# Mutating a minibinder against an AbiEii toxin

The target was the nucleotidyltransferase AbiEii, the toxin of a type IV toxin-antitoxin system from Actinomycetes, or possibly one domain of it.

Target sequence: MPASIARAQLKLQLDVSLGDPITPEPQLIAYQQLLEAGTFTILGYPLATVIAEKLSTAIELGDLNTRDRDYGDLYRLLRANTLRADEVFRALEATAAHRQITLRPLSSSITDLPQQRQPSYTAWLRRQGPAAIGYPTSFADAVAVITAFADPLISGEARGKHWDPENARWT

Its site comprised an exposed strand, Phe40 to Pro46, and neighboring helices and loops bearing Leu47, Val50, Arg69, Asn81 and Arg84.

The 69-residue starting binder: MEKLYEFTLDGYNVTVYDDDGEVAFLIKSDDPDDPDSNYMFFLSIPAEKATEETQKAIAEQIIRNFFLQ

The binder's fourth strand paired with the target strand, and its helix lay against target Tyr31, Phe40 and Ile42. All structures and outcomes here were computed, and none was measured in an assay.

## Glutamine 61 to glutamate

The modelled interface was essentially unchanged, and the starting design remained the running best. In the binder's helix, Gln61 had rested against target Leu10 and Tyr31. Glutamate, similar in size but charged, only grazed Tyr31, while binder Glu60 gained a hydrogen bond to target Gln27.

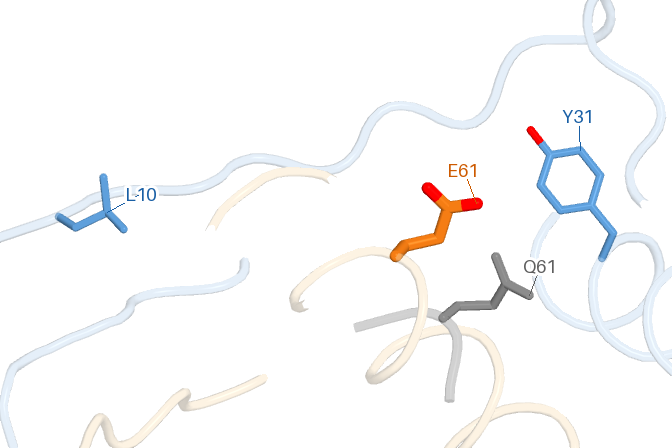
Glutamine 61 to glutamate beside target Leu10 and Tyr31, with the old side chain gray, the new one orange and target residues blue. Throughout, dashed lines are the polar contacts of just the one model drawn; only those that persist from model to model count as bonds in the text.

## Aspartate 20 to serine

The calculation was indifferent to this mutation, which was not kept. Asp20, in a binder loop, had formed a salt bridge with target Arg69. Serine hydrogen-bonded to the same arginine, suggesting that a neutral polar partner sufficed.

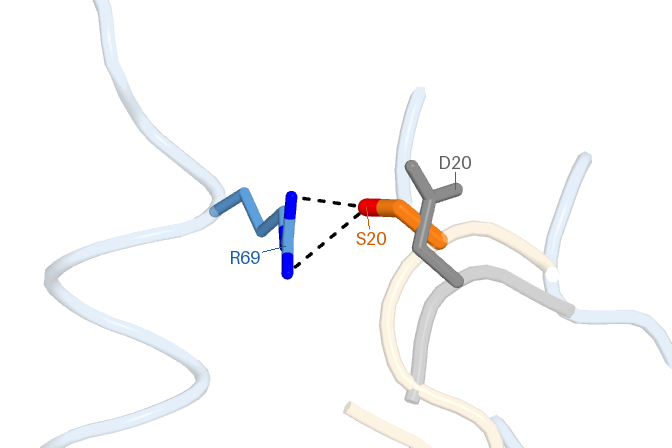
Aspartate 20 to serine beside target Arg69.

## Aspartate 30 to valine and tyrosine 39 to tryptophan

This mutant was a better predicted binder and became the running best. On the binder's pairing strand, Tyr39 had covered target Tyr45 and Pro46, and the larger indole also reached Gly44. Loop position 30 made no lasting contact with either side chain, but binder Asp36 no longer sat near the like charge of target Glu87. Broader aromatic packing plausibly helped, although neither mutation was tested alone.

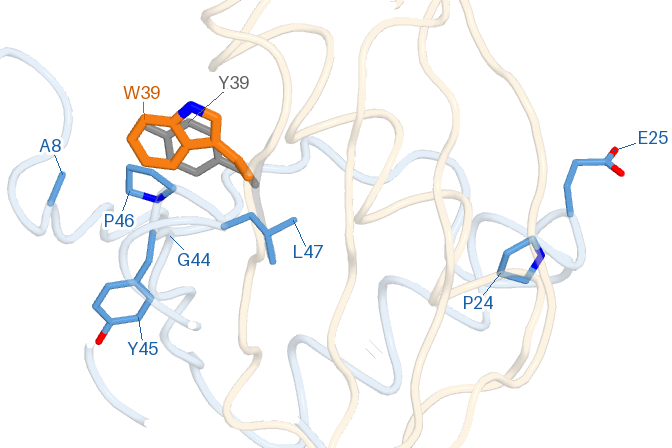
Tyrosine 39 to tryptophan among target residues including Gly44, Tyr45 and Pro46.

## Glutamate 2 to arginine and leucine 43 to valine

The pair was computed to be strongly unfavorable and was discarded. Binder Glu2, in the first strand, had touched target Ala131, and Leu43, in the pairing strand, had lain against target Phe40 and Ile42. The mutant could not be placed reliably, leaving the cause unresolved.

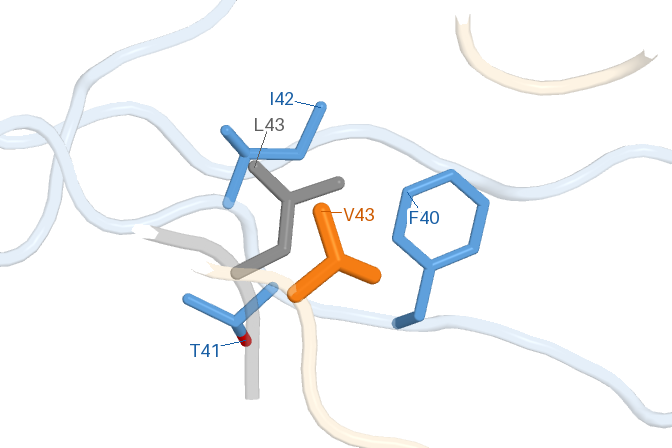
Leucine 43 to valine beside target Phe40, Thr41 and Ile42.

## Leucine 26 to arginine and asparagine 38 to serine

The modelled interface deteriorated sharply, so the running best stood. Ser38 preserved the binder's backbone pairing with target Leu47. In the third strand, Leu26 had skimmed target Leu47 and Asn81, whereas arginine hydrogen-bonded to Asn81. Binder Lys28 lost its own bond to Asn81, and binder Met40 left target Leu77, so the arginine may have displaced useful contacts.

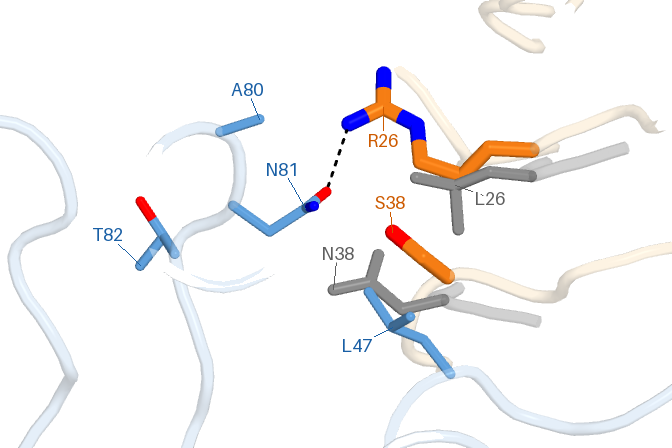
Asparagine 38 to serine and leucine 26 to arginine near target Leu47 and Asn81.

## Aspartate 20 to tryptophan, leucine 26 to arginine and leucine 43 to tyrosine

This combination was heavily disfavored by the calculation and was dropped. Binder Trp20 exchanged the salt bridge for packing against target Arg69, Asp73 and Trp124 and a hydrogen bond to Asp73. Tyr43 kept leucine's partners, but the binder shifted. Arg26 again bonded to target Asn81 while the same Lys28 and Met40 contacts vanished, casting further suspicion on the arginine.

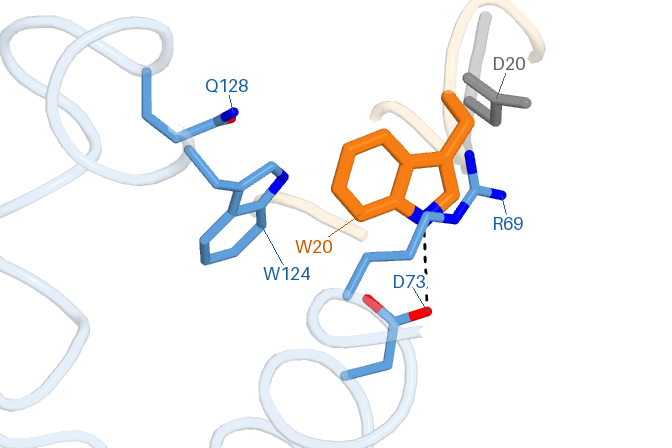
Aspartate 20 to tryptophan beside target Arg69, Asp73, Trp124 and Gln128.

## Lysine 28 to asparagine, asparagine 38 to methionine and phenylalanine 42 to leucine

The result was a much poorer predicted binder with no dependable placement, and it was set aside. Binder Lys28 had bonded to target Asn81, Asn38 had paired with target Leu47, and Phe42 had covered target Tyr45 and Val50. A shorter side chain at 28 or a missing ring at 42 could have cost contacts, but the effects were inseparable.

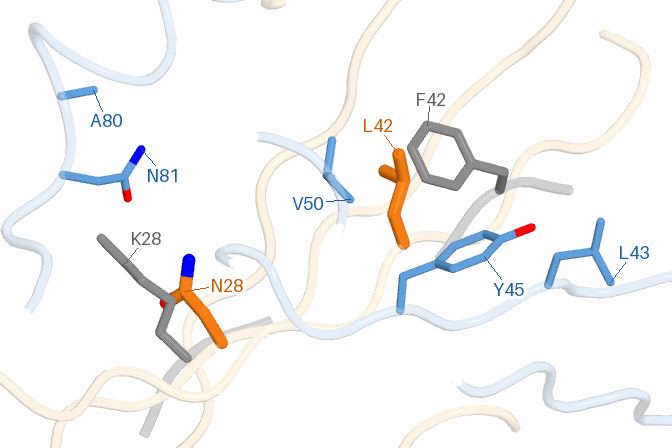
Phenylalanine 42 to leucine and lysine 28 to asparagine, overlaid on the earlier pose near target Tyr45, Val50 and Asn81.

## Alanine 57 to glutamate

This single mutation was computed to be highly unfavorable and was not retained. Neither side chain at this helix position held a persistent target contact. The binder moved and its Met1 stopped packing against target Asp73, but the contacts did not explain so large a penalty.

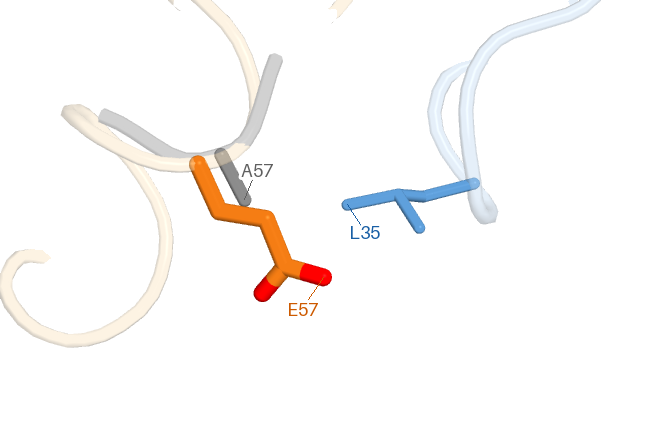
Alanine 57 to glutamate near target Leu35, with the old binder overlaid on the new pose.

## Asparagine 38 to phenylalanine and phenylalanine 41 to valine

The calculation strongly disfavored these pairing-strand mutations, and neither was kept. Binder Phe38 maintained asparagine's contacts with target Leu47. Phe41 had lain across target Ile42 and Gly44, which valine scarcely reached, and binder Met40 lost target Leu77. Glycine leaves an open surface that a ring probably covered better.

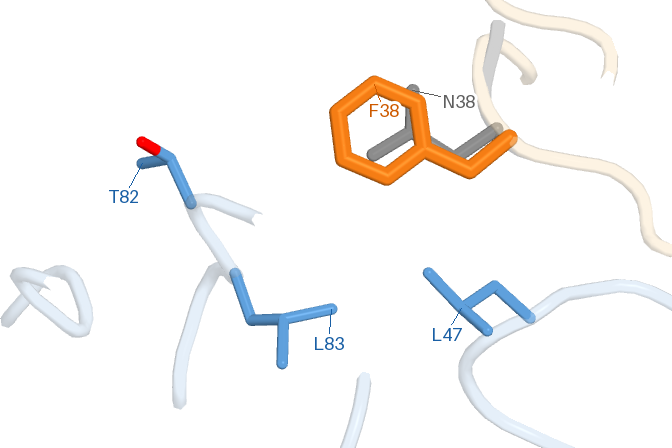
Asparagine 38 to phenylalanine beside target Leu47, Thr82 and Leu83.

## Asparagine 38 to threonine, phenylalanine 41 to isoleucine and isoleucine 62 to valine

Here the modelled interface deteriorated severely, and the mutant was abandoned. Its position was too uncertain for new contacts to be read. Binder Asn38 had met target Leu47, while Phe41 and the helix residue Ile62 had both touched target Ile42. Shrinking both may have left Ile42 poorly covered.

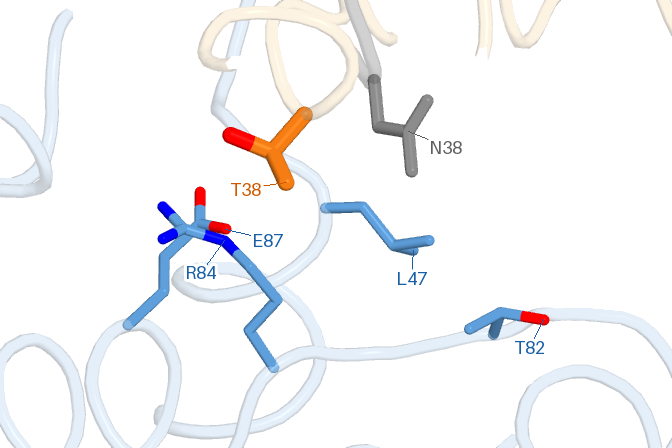
Asparagine 38 to threonine, overlaid on the earlier pose near target Leu47, Thr82, Arg84 and Glu87.

## Phenylalanine 42 to alanine and serine 44 to glycine

This was a far poorer predicted binder and went no further. Binder Ala42 kept the backbone pairing with target Leu43 but lost the ring's packing on Tyr45 and Val50. Just beyond the strand, flexible Gly44 made none of serine's hydrogen bonds to target Thr41. The binder shifted, consistent with that end of the pairing coming loose.

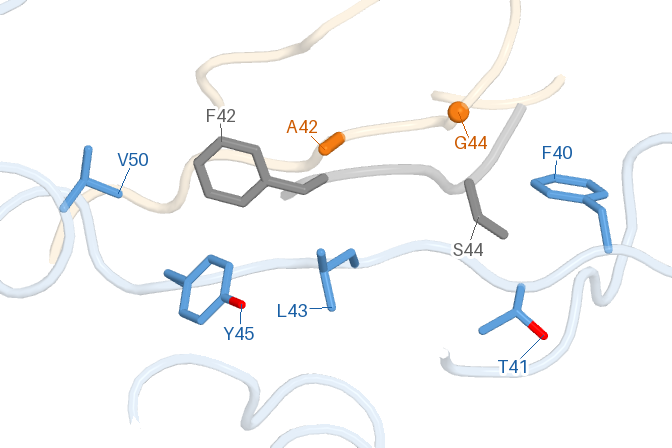
Phenylalanine 42 to alanine and serine 44 to glycine near target Thr41, Leu43, Tyr45 and Val50.

## Proline 35 to leucine

The modelled interface improved, and this mutant became the running best. In the binder loop preceding the pairing strand, proline had only brushed target Arg84 and Glu87. Leucine settled against target Thr82 and Arg84, probably because its longer side chain reached their nonpolar portions.

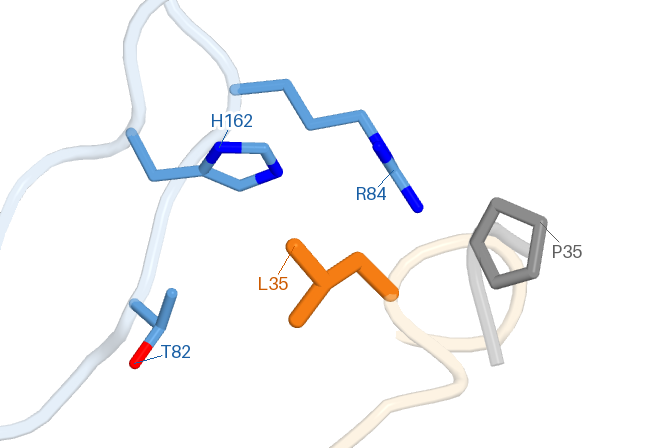
Proline 35 to leucine near target Thr82, Arg84 and His162, with the old binder overlaid on the new pose.

## Tyrosine 17 to phenylalanine, leucine 43 to valine and serine 44 to aspartate

These mutations were computed to be roughly neutral and were not carried forward. In the binder's second strand, Tyr17 had grazed target Leu77, whereas phenylalanine leaned on target Arg76. Val43 still touched target Phe40 and Ile42, and Asp44 retained the bonds to the backbone of target Thr41. Valine at 43 was thus tolerable in this setting.

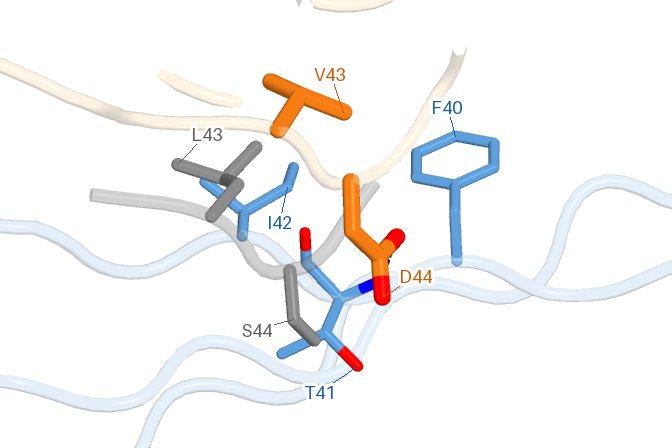
Serine 44 to aspartate and leucine 43 to valine beside target Phe40, Thr41 and Ile42.

## Lysine 3 to phenylalanine, leucine 43 to valine and alanine 57 to glutamate

The mutant was strongly disfavored, lacked a trustworthy pose and was discarded. Binder Lys3 and Ala57 had made only glancing contacts, with target Arg76 and with Gln27 and Ala30 respectively. Since Val43 had just been tolerated and Glu57 had been unfavorable alone, the glutamate was the likeliest cause.

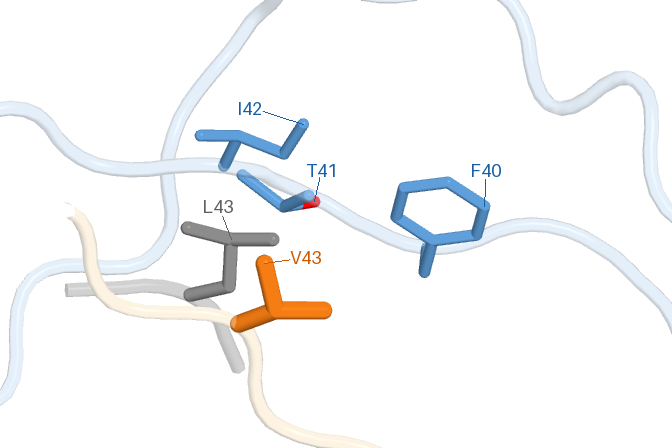
Leucine 43 to valine near target Phe40, Thr41 and Ile42.

## Glutamate 2 to arginine, leucine 43 to valine and glutamine 55 to lysine

Predicted binding hardly changed, and the running best stayed. Binder position 2, by now lacking a regular partner, reached target Gln128 as arginine. Val43 kept its contacts, and helix position 55 still had none. The binder shifted, its Trp39 and Phe66 gaining target Val16 while its Ser44 lost bonds to target Thr41. The earlier penalty for Arg2 with Val43 therefore appeared to depend on context.

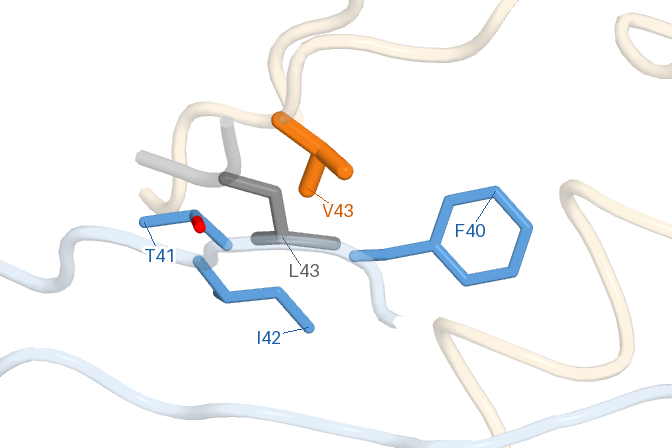
Leucine 43 to valine alongside target Phe40, Thr41 and Ile42.

## Tyrosine 17 to phenylalanine, leucine 26 to histidine and isoleucine 45 to leucine

This trio was favored by the calculation and became the running best. Binder Phe17 again rested on target Arg76, and loop residue 45 stayed on target Phe40. His26 traded leucine's packing on target Leu47 for light contact with Leu47, Leu77 and Asn81.

The pose shifted, giving binder Glu2 a salt bridge with target Arg127 and the Met1 backbone a hydrogen bond to target Gln128. Binder Asp19 also escaped the like charge of target Asp73. These changes may have outweighed some lost packing, but no single mutation could be credited.

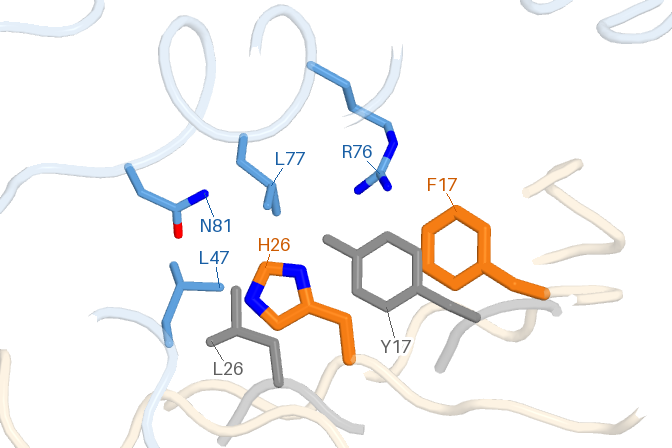
Leucine 26 to histidine and tyrosine 17 to phenylalanine near target Leu47, Arg76, Leu77 and Asn81.

## Serine 44 to aspartate and glutamine 61 to glutamate

The modelled interface neither improved nor deteriorated appreciably, so both were left out. Binder Asp44 kept the bonds to the backbone of target Thr41, exchanging a further hydrogen bond for packing on Phe40 and Thr41. Glu61 touched target Leu10 as well as Tyr31. Both positions again seemed to tolerate an acid.

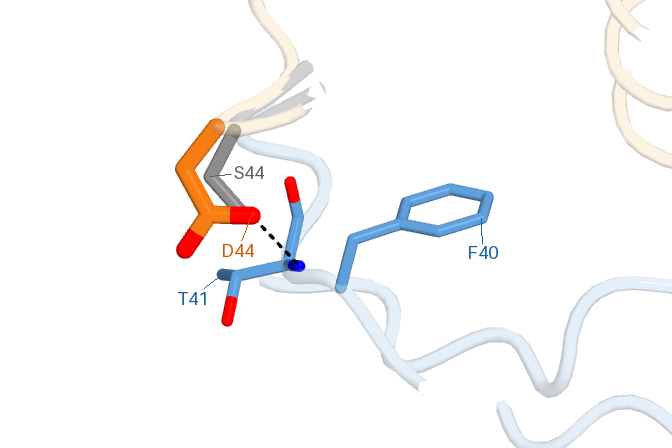
Serine 44 to aspartate beside target Phe40 and Thr41.

## Phenylalanine 17 to glutamine, phenylalanine 41 to aspartate and threonine 54 to valine

This mutant was computed to be very unfavorable and was not adopted. Binder Gln17 lost target Arg76, and helix residue 54 moved from target Leu35 to Leu34. Asp41 remained on target Ile42 and Gly44 and formed a salt bridge with Arg7, but the binder shifted away from its bonds to target Arg127 and Gln128. The new ion pair apparently could not offset those losses and the removal of two rings.

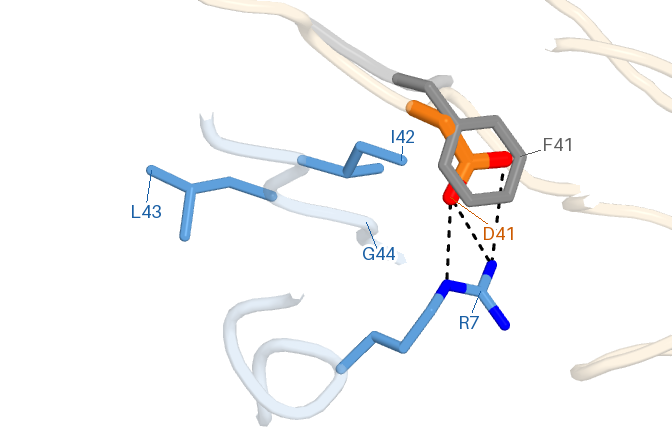
Phenylalanine 41 to aspartate beside target Arg7, Ile42, Leu43 and Gly44.

## The overall best design

The best design carried Phe17, His26, Val30, Leu35, Trp39 and Leu45. It was a far better predicted binder than the start, with a confidently modelled interface.

Its sequence: MEKLYEFTLDGYNVTVFDDDGEVAFHIKSVDPDDLDSNWMFFLSLPAEKATEETQKAIAEQIIRNFFLQ

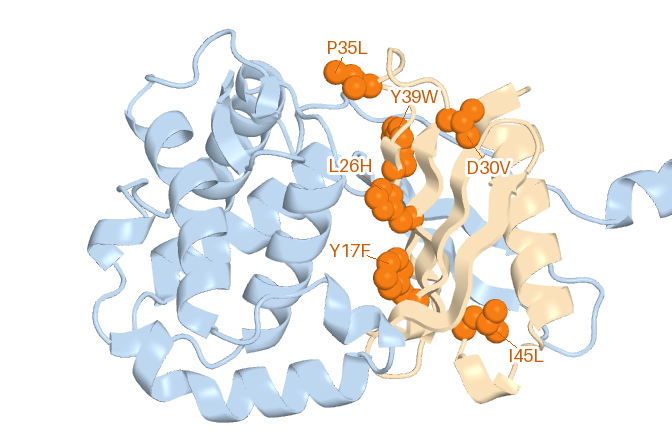
The final complex, with the target pale blue, the binder pale orange and side chains differing from the start as orange spheres.

## What the predictions favored

The predictions favored a strand pairing binder positions 38, 40, 42 and 44 with target Leu47, Tyr45, Leu43 and Thr41. Large hydrophobic side chains lined it, with tryptophan at 39, methionine at 40 and phenylalanine at 41 and 42. Position 43 could take leucine or, in some settings, valine, and 44 accepted serine or aspartate.

Around that strand, the calculation favored leucine at 35 against target Thr82 and Arg84. The best design also held binder Lys28 and Asn38 on target Asn81, Glu2 on target Arg127, Asp20 on target Arg69, and helix isoleucines 58 and 62 over target Tyr31, Phe40 and Ile42.

The clearest mutation to avoid was glutamate at 57. Mutants with arginine at 26, glycine at 44, a replacement for Asn38 or no ring at 41 or 42 were all much poorer predicted binders, although each of those mutations was tested only alongside others.